# Nanobody variants against a Glutamicibacter glutaredoxin family protein

The target, a glutaredoxin family protein from Glutamicibacter: MSKLVTLYTKPGSCGQCTSTRRSLDGAKIPYQEIVVNPSDKQSIDELKLIAKKLGEPETMPYVMVLDLDTEDTDGWFGYRPDKIDALELEIAGMPGGQE

The starting nanobody (VHH): QVQLQESGGGLVQAGGSLRLSCTTSGFVEHIIFMSWFRQAPGEEREFVGAIYFIGGSIDYADSVKGRFTISRDNAKNTFYLQMNSLKTEDTAVYYCAKFGLLRIGGDIEYRAYWGQGTQVTVSS

A model of the two together, with the target as the first chain:
């Protein structure tokens, strides 16, 4: 409830997309998936800019997390089980209004 | 400096229609998505729908799907929420939000920018 998680993937074979879906599902973290068509040059260029600003390789998937209470955000590229594990703990430790 | 301003709220009878607008002043670098949220008295803020700038899709909460439409006018840099077949349950303050990148103290963070909200009241 307090987090909005958006998962950007590519169509077809994407091992890191598959691993990320599996980890989010296993952690019971709800997310909205957006499939980015490789022919959508504008979207691909935006992802490249995001990766450059984050100092990360632009390797799909891209995950964005928005905290609706604090307005803080986080984001990363690729399969990051460390980030997903941390997110799971943060969600479990945040019963409404405790923070 | 980024400021969002909602307009178009008001009182409307159930079954009626209303169109909200969200106007942005200032520049938001690398917008990720733009969204509408709502909050009724005593309730948590609820997602209504979003335009995702990456991928170009539009998504809606199940409670409004088929009744509400999000659109944008690129020439006016304005985003709209068209609300049809309104119900008393739609009564809330409606907020628009933009989510983009911001550099804070040498770090890069996503930042949400919220409007002040516009009241929508649906009477039976």
């Amino acid at each position: 409830m307090s987090k909005l998680v958006t998962l950007y993937t590519k169509p077809g074979s994407c091992g890191q997309c598959t691993s990320t879906r599996r980890s989010l599902d296993g952690a019971k973290i709800p997310y909205q998936e957006i499939v980015v068509n490789p022919s959508d040059k504008q979207s691909i260029d935006e992802l490249k800019l995001i990766a450059k600003k984050l100092g990360e390789p632009e390797t799909m998937p891209y995950v964005m997390v928005l905290d609706l209470d604090t307005e803080d955000t986080d984001g990363w590229f690729g399969y990051r089980p460390d980030k997903i594990d941390a997110l799971e703990l943060e969600i479990a430790g945040m019963p409404g209004g405790q923070e | 400096q980024v400021q969002l301003q909602e307009s178009g709220g008001g009182l409307v009878q159930a079954g009626g229609s209303l169109r909200l607008s969200c106007t942005t002043s200032g520049f938001v670098e690398h917008i990720i998505f733009m969204s509408w949220f709502r909050q009724a008295p005593g309730e948590e803020r609820e997602f209504v729908g979003a335009i995702y700038f990456i991928g170009g899709s539009i998504d809606y909460a199940d409670s409004v799907k088929g009744r509400f439409t999000i659109s944008r006018d690129n020439a006016k840099n304005t985003f709209y929420l068209q609300m049809n077949s309104l119900k008393t349950e739609d009564t809330a303050v409606y907020y628009c939000a933009k989510f983009g990148l911001l550099r804070i103290g040498g770090d890069i963070e996503y930042r949400a920018y919220w409007g002040q909200g516009t009241q929508v009241t649906v009477s039976s």

The site spanned a face of the target's strands, including Leu4, Thr6, Tyr8, Ile34 and Met64, and a helix carrying Ser43, Glu46, Leu47, Leu49 and Ile50. All three of the binder's complementarity-determining regions (CDRs) met this surface, while its framework reached target Met1, Gln32, Leu68 and Glu71. Numbering is sequential along each chain and follows no antibody scheme.

All structures and outcomes here were computed, and none was measured. Each design was compared with its parent, the best design up to that point.

## CDR contacts with the helix and strands

Tyr110Arg was predicted to render the binder less potent than its parent. Binder Tyr110, in CDR3, had rested against target Ile50, and the arginine variant could not be placed reliably. A charged side chain was probably a poor substitute for a ring on this nonpolar surface.

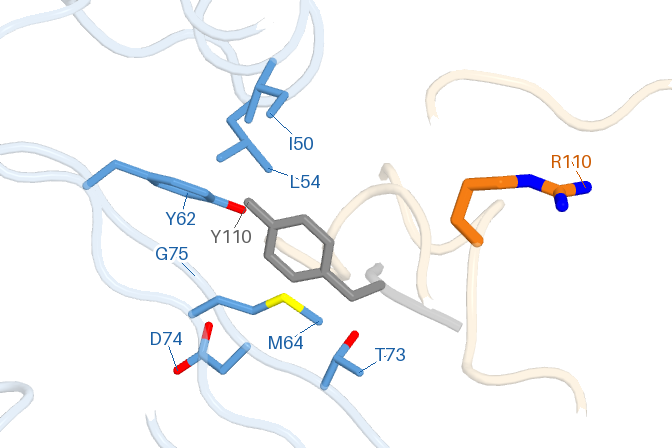
Tyr110Arg overlaid on the parent's pose, with the old side chain gray, the new one orange and target residues, including Ile50, Leu54 and Tyr62, blue. In every panel, a dashed line is a polar contact in that particular model; only those that persist from model to model count as bonds in the text.

In the Ile54Gln design, modelled binding was weaker than in the parent. Binder Ile54, in CDR2, had lain between target Tyr8 on a strand and Ser43, Glu46 and Leu47 on the helix. No dependable pose emerged with glutamine, whose polar amide may have been costly to bury there.

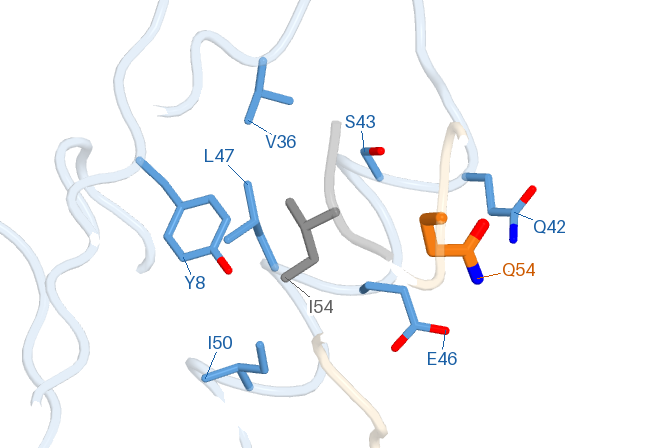
Ile54Gln overlaid on the parent's pose, near target Tyr8, Ser43, Glu46 and Leu47.

Predicted binding improved after Phe33Ile, and this design became the parent. In CDR1, phenylalanine had touched target Leu4 and Met64; isoleucine kept only Met64, and binder Ile54 lost its contact with target Ser43. These losses did not explain the gain, although the smaller side chain may have fitted the strands more easily.

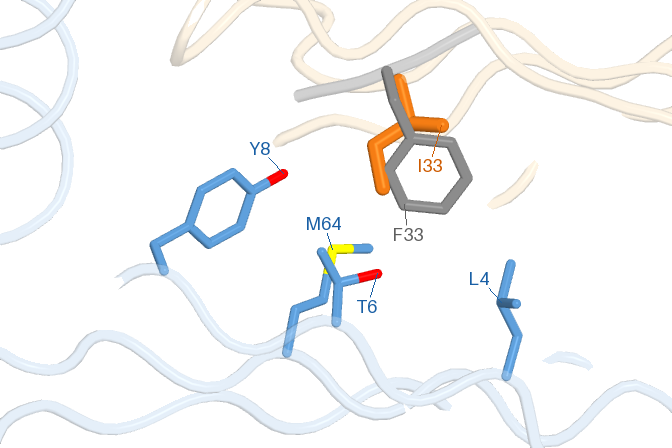
Phe33Ile beside target Leu4, Thr6, Tyr8 and Met64.

By the calculation, His30Ser with Tyr52Asp would make binding far weaker. Binder His30 had hydrogen-bonded to target Glu46 and touched Leu49, while binder Tyr52 had covered target Thr6 and Ile34. The variant had no reliable pose. Burying an aspartate in place of the ring was a plausible cause, but the two edits were not separated.

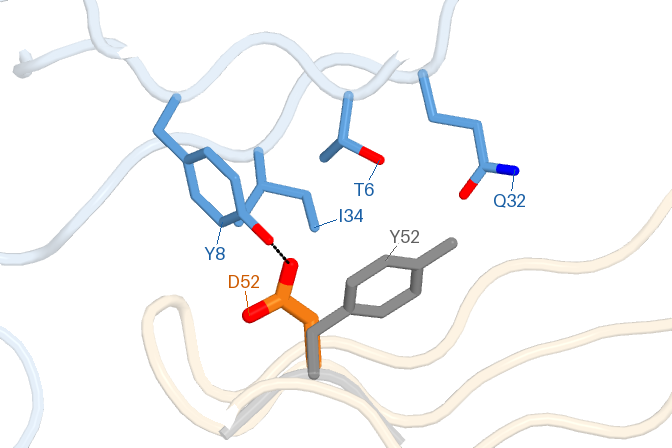
Tyr52Asp beside target Thr6, Tyr8, Gln32 and Ile34.

Tyr52Asn was expected to leave the binder about as potent as the parent, which was retained. Asparagine kept the contact with target Ile34, lost Thr6 and formed a hydrogen bond to Tyr8. Elsewhere, binder Phe37 and Ile54 reached target Leu4 and Tyr62, respectively, and binder Arg45 formed a salt bridge with target Glu71. These additions may have offset the missing ring.

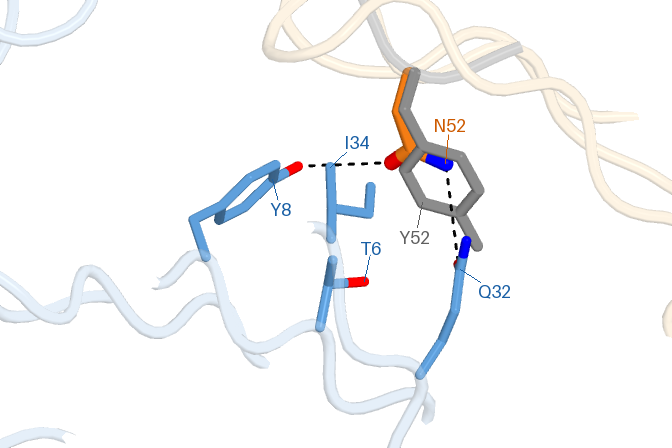
Tyr52Asn with target Thr6, Tyr8, Gln32 and Ile34.

In the design combining Ile33Met and Tyr52Val, computed binding was far weaker than in the parent. Binder Ile33 had contacted target Met64, and binder Tyr52 target Thr6 and Ile34, but the replacements could not be located with confidence. Both were hydrophobic, suggesting that shape mattered on these strands, though neither edit could be blamed alone.

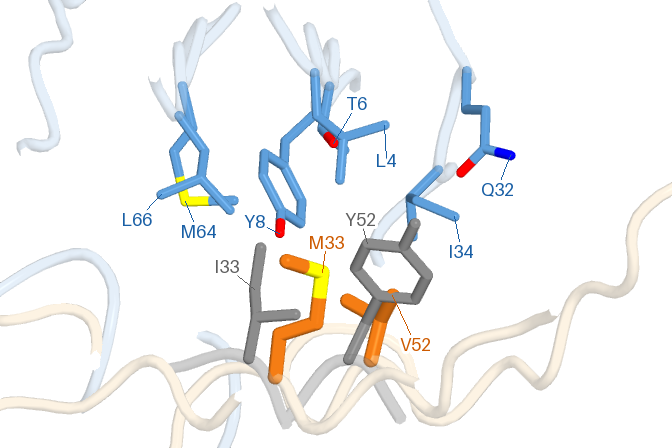
Tyr52Val and Ile33Met near target Thr6, Ile34 and Met64.

Modelled binding deteriorated sharply after Ile54Trp. The binder's isoleucine had fitted among target Tyr8, Glu46 and Leu47, whereas tryptophan gave no convincing complex. Its double ring was probably too bulky for the space between strand and helix. Taken with the glutamine result, this pointed to a need for both moderate size and nonpolar character.

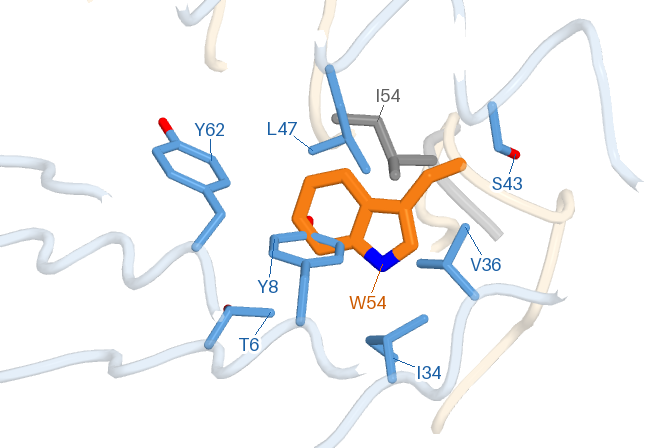
Ile54Trp overlaid on the parent's pose, near target Tyr8, Val36, Ser43 and Leu47.

On the prediction for the Ile33 parent, Tyr110Arg would make binding far weaker. Here binder Tyr110 had lain against target Leu54 and Thr73 and hydrogen-bonded to Tyr62. Arginine again left the pose uncertain, presumably because it could not reproduce tyrosine's flat packing surface and terminal hydroxyl.

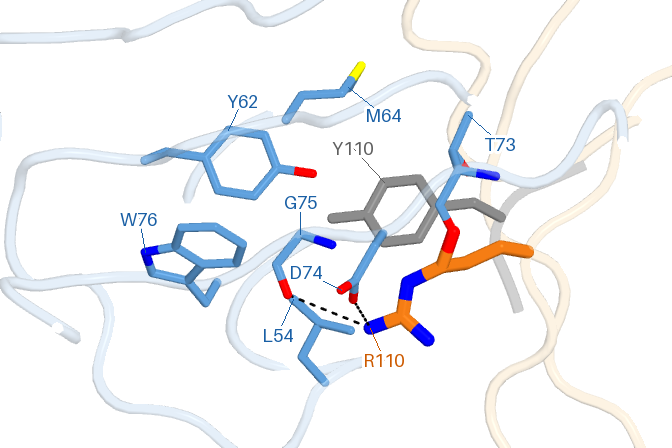
Tyr110Arg beside target Leu54, Tyr62 and Thr73.

## Around target Met64 and Lys53

Phe99Leu with Ile108Leu was predicted to render the binder more potent, and both CDR3 edits were carried forward. Binder position 99 exchanged a contact with target Leu66 for one with Met64, and position 108 went from packing against target Lys53 to a backbone hydrogen bond with it. Binder Ile32 gained target Glu46, while binder Tyr110 left target Tyr62 and Thr73 to touch Ile50 and hydrogen-bond to Glu46. The loop appeared to have settled differently, but neither edit was tested alone.

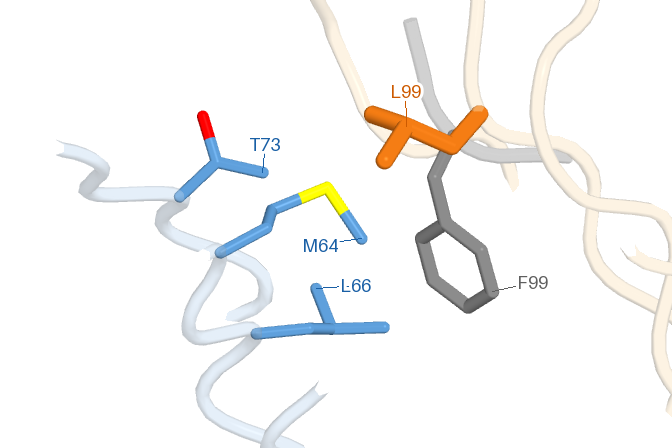
Phe99Leu beside target Met64, Leu66 and Thr73.

In the design carrying Ile32Ala and Leu99Asp, the modelled association was far weaker than in the parent. Binder Ile32 had touched target Glu46, and binder Leu99 target Met64; the variant yielded no trustworthy pose. Alanine offered less packing surface and aspartate put a charge where a nonpolar contact had been, so either could have contributed.

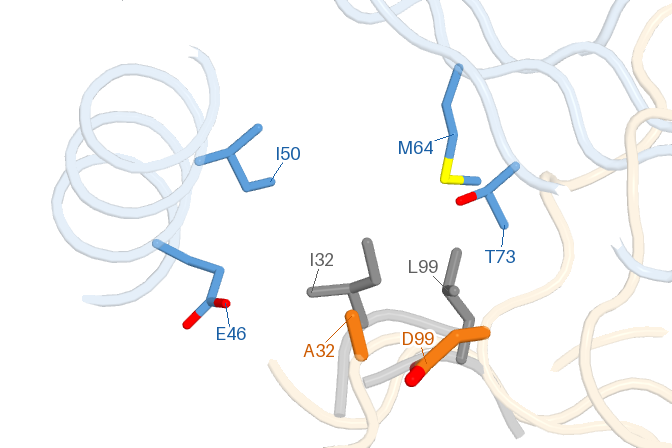
Ile32Ala and Leu99Asp overlaid on the parent's pose, near target Glu46, Ile50, Met64 and Thr73.

Predicted binding remained comparable after Glu109Arg, and the edit was not kept. Binder Glu109 had only grazed target Lys53, and arginine found no lasting partner. Tolerance of a charge reversal suggested that this side chain faced mostly solvent.

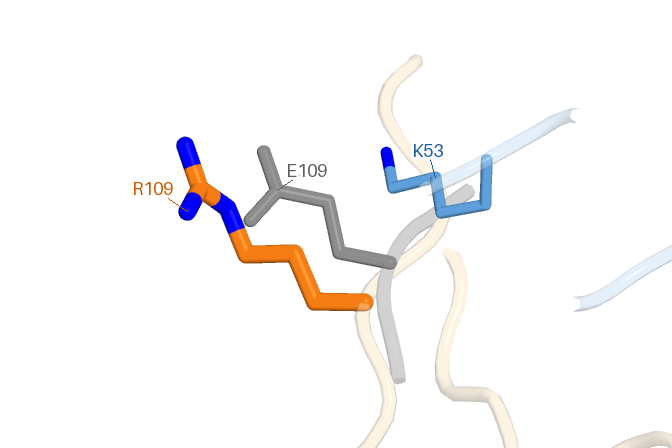
Glu109Arg beside target Lys53.

## CDR1 at the helix and CDR2 at the strands

According to the model, His30Tyr would make binding far weaker. Binder His30 had hydrogen-bonded to target Glu46 and lain against both Glu46 and Leu49. With tyrosine, no pose was well supported; its longer, rigid side chain may not have fitted against the helix.

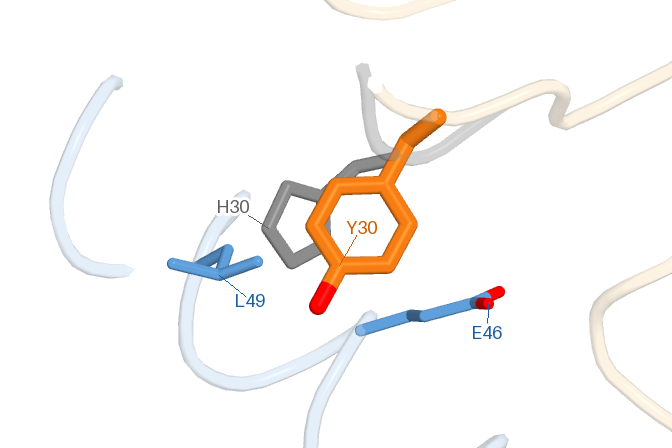
His30Tyr beside target Glu46 and Leu49.

Tyr52Lys was expected to render the binder much less potent than the parent. The binder's tyrosine had spread over target Thr6, Gln32 and Ile34, and the lysine variant could not be positioned reliably. As in the aspartate-containing design, a charge next to Ile34 may have been unfavorable.

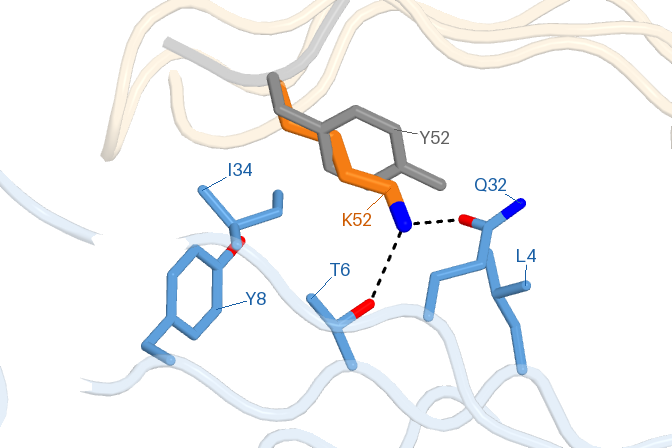
Tyr52Lys near target Thr6, Gln32 and Ile34.

In the Tyr52His design, computed binding was weaker than in the parent. Histidine retained target Ile34 but lost Thr6 and Gln32. Binder Ile32 shifted from target Glu46 to Ile50, and binder Tyr110 lost its hydrogen bond to Glu46. Binder Phe37 and Arg45 gained target Leu4 and Glu71, as they had with asparagine. Histidine, however, lacked asparagine's hydrogen bond to target Tyr8, which may have left the lost packing uncompensated.

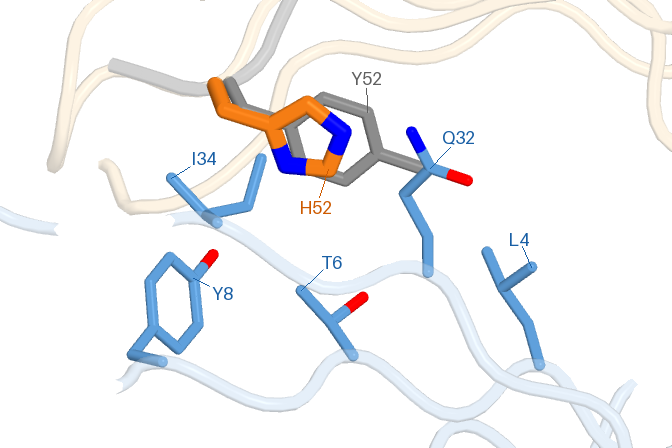
Tyr52His near target Thr6, Tyr8, Gln32 and Ile34.

## The base of CDR3

Predicted binding improved greatly after Ala112Leu, and this design became the parent. Binder Ala112 had touched only target Leu66, whereas leucine reached Glu71 as well. In the framework, Arg45 gained a backbone-to-backbone hydrogen bond with target Met1, and Phe47 gained target Met1 and Gln32. Binder Ile32 and Tyr110 released target Glu46, and Tyr110 also left Ile50. The larger nonpolar side chain probably filled space that alanine had left open.

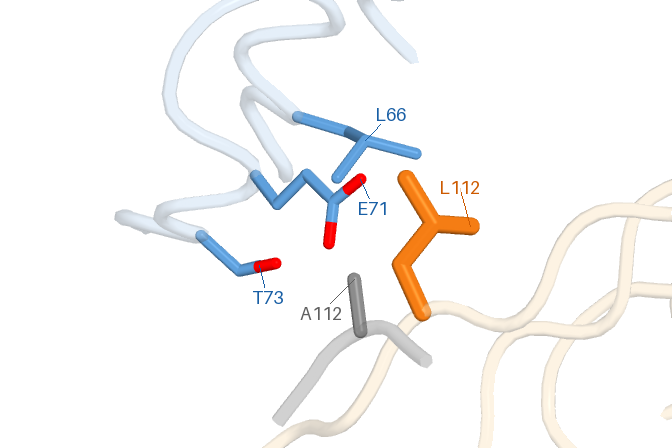
Ala112Leu beside target Leu66, Glu71 and Thr73.

## The helix and its adjoining loop

On this prediction, His30Arg with Gly56Ser would make little difference to binding, so the parent stood. Binder Arg30 still touched target Glu46 and Leu49, with a salt bridge to Glu46 replacing the hydrogen bond. Where binder Gly56 had merely brushed target Ser43, serine hydrogen-bonded to Asp40, and binder Phe53 added a backbone hydrogen bond to Ser43. Competition from water may have limited the value of these polar contacts.

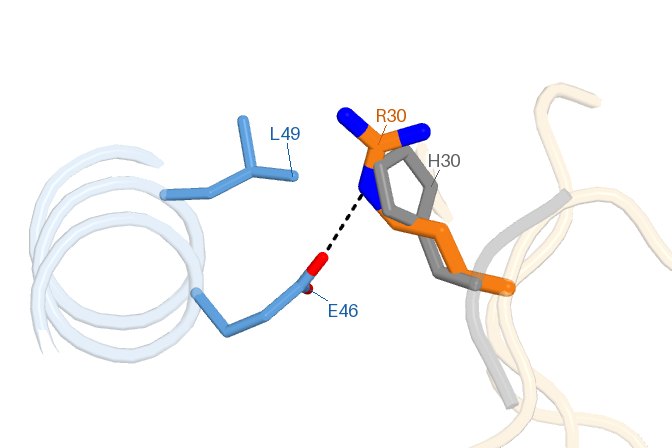
His30Arg beside target Glu46 and Leu49.

His30Asn was predicted to leave the binder about equally potent and was not adopted. Asparagine made no persistent contact in place of those with target Glu46 and Leu49, and binder Trp114 lost its hydrogen bond to target Glu71. The histidine's contacts thus seemed dispensable, which suggested that tyrosine had suffered from poor fit at this position.

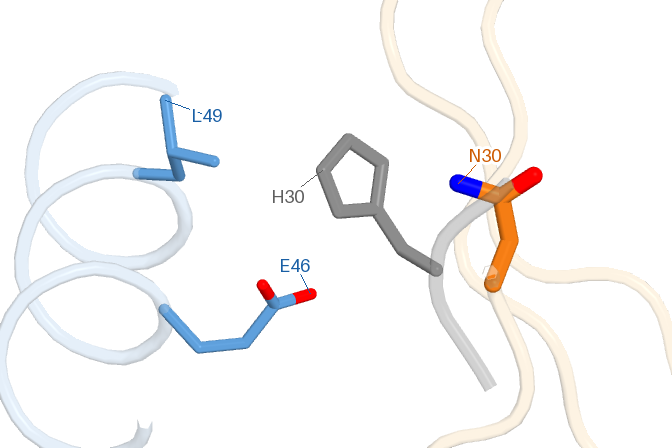
His30Asn with target Glu46 and Leu49.

In the Leu101Lys design, modelled binding was about as strong as in the parent, which was kept. Binder Leu101 had rested on target Lys53; lysine instead lay against Glu46 and formed a salt bridge with it. Binder Ile32 also gained Glu46, and binder Phe37 and Arg45 made new contacts with target Met1, but binder His30 lost both Glu46 and Leu49. The gains and losses may have cancelled.

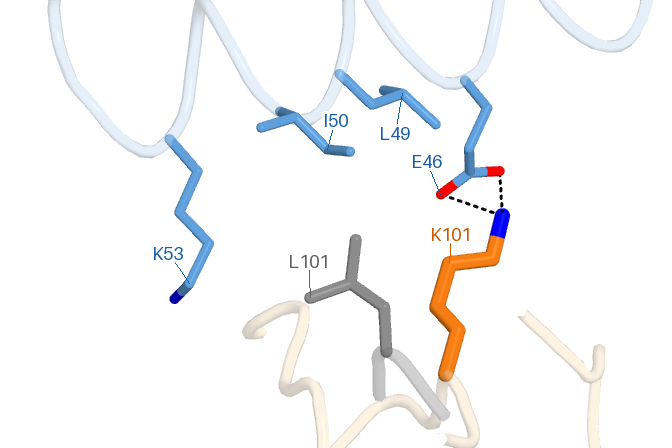
Leu101Lys near target Glu46, Leu49, Ile50 and Lys53.

Computed binding remained comparable after Gly56Ser alone, and the parent was unchanged. Glycine's faint contact with target Ser43 again gave way to a serine hydrogen bond to Asp40, accompanied by the backbone hydrogen bond between binder Phe53 and target Ser43. These bonds may only have replaced similar ones to water.

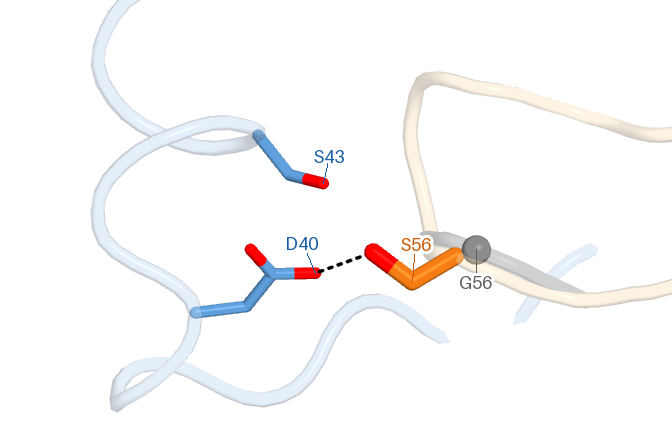
Gly56Ser beside target Asp40 and Ser43.

## The interface as a whole

The best design carried Phe33Ile, Phe99Leu, Ile108Leu and Ala112Leu. It was predicted to bind far better than the starting nanobody, and its interface was modelled with confidence.

Its sequence: QVQLQESGGGLVQAGGSLRLSCTTSGFVEHIIIMSWFRQAPGEEREFVGAIYFIGGSIDYADSVKGRFTISRDNAKNTFYLQMNSLKTEDTAVYYCAKLGLLRIGGDLEYRLYWGQGTQVTVSS

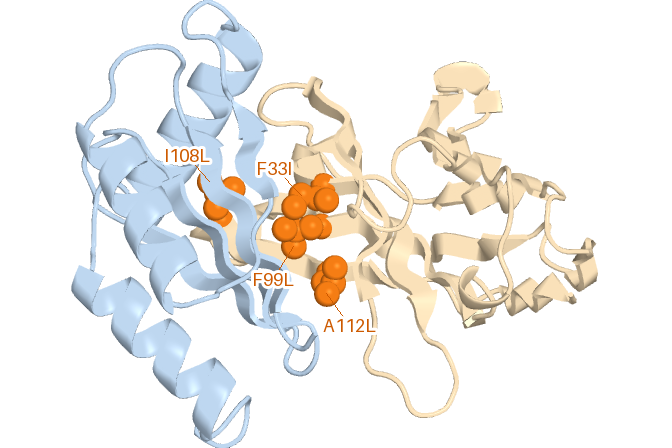
The whole final complex, with the target pale blue, the binder pale orange and side chains that differ from the start as orange spheres.

The predictions favored medium-sized aliphatic side chains over the target's strands. Binder Leu112, against target Leu66 and Glu71, gave the largest gain. Binder Ile33 and Leu99 both met target Met64, although Leu99 was favored only as a pair with Leu108. Binder Ile54 suited the space by target Tyr8 and Leu47. Tyrosine was preferred to arginine at binder position 110, where it finally hydrogen-bonded to target Tyr62, and it also suited position 52, over target Thr6, Gln32 and Ile34, where only asparagine matched it. Framework residues Phe37, Glu44, Arg45, Phe47 and Trp114 extended the interface but were never varied.

The predictions disfavored charge at binder positions 52 and 110, and possibly 99, as well as a polar or very bulky residue at 54 and tyrosine at 30. Extra hydrogen bonds or salt bridges to target Asp40, Ser43 and Glu46 from edits at binder positions 30, 56 and 101 brought no clear predicted benefit. Overall, the models favored well-fitted nonpolar packing over added polar contacts.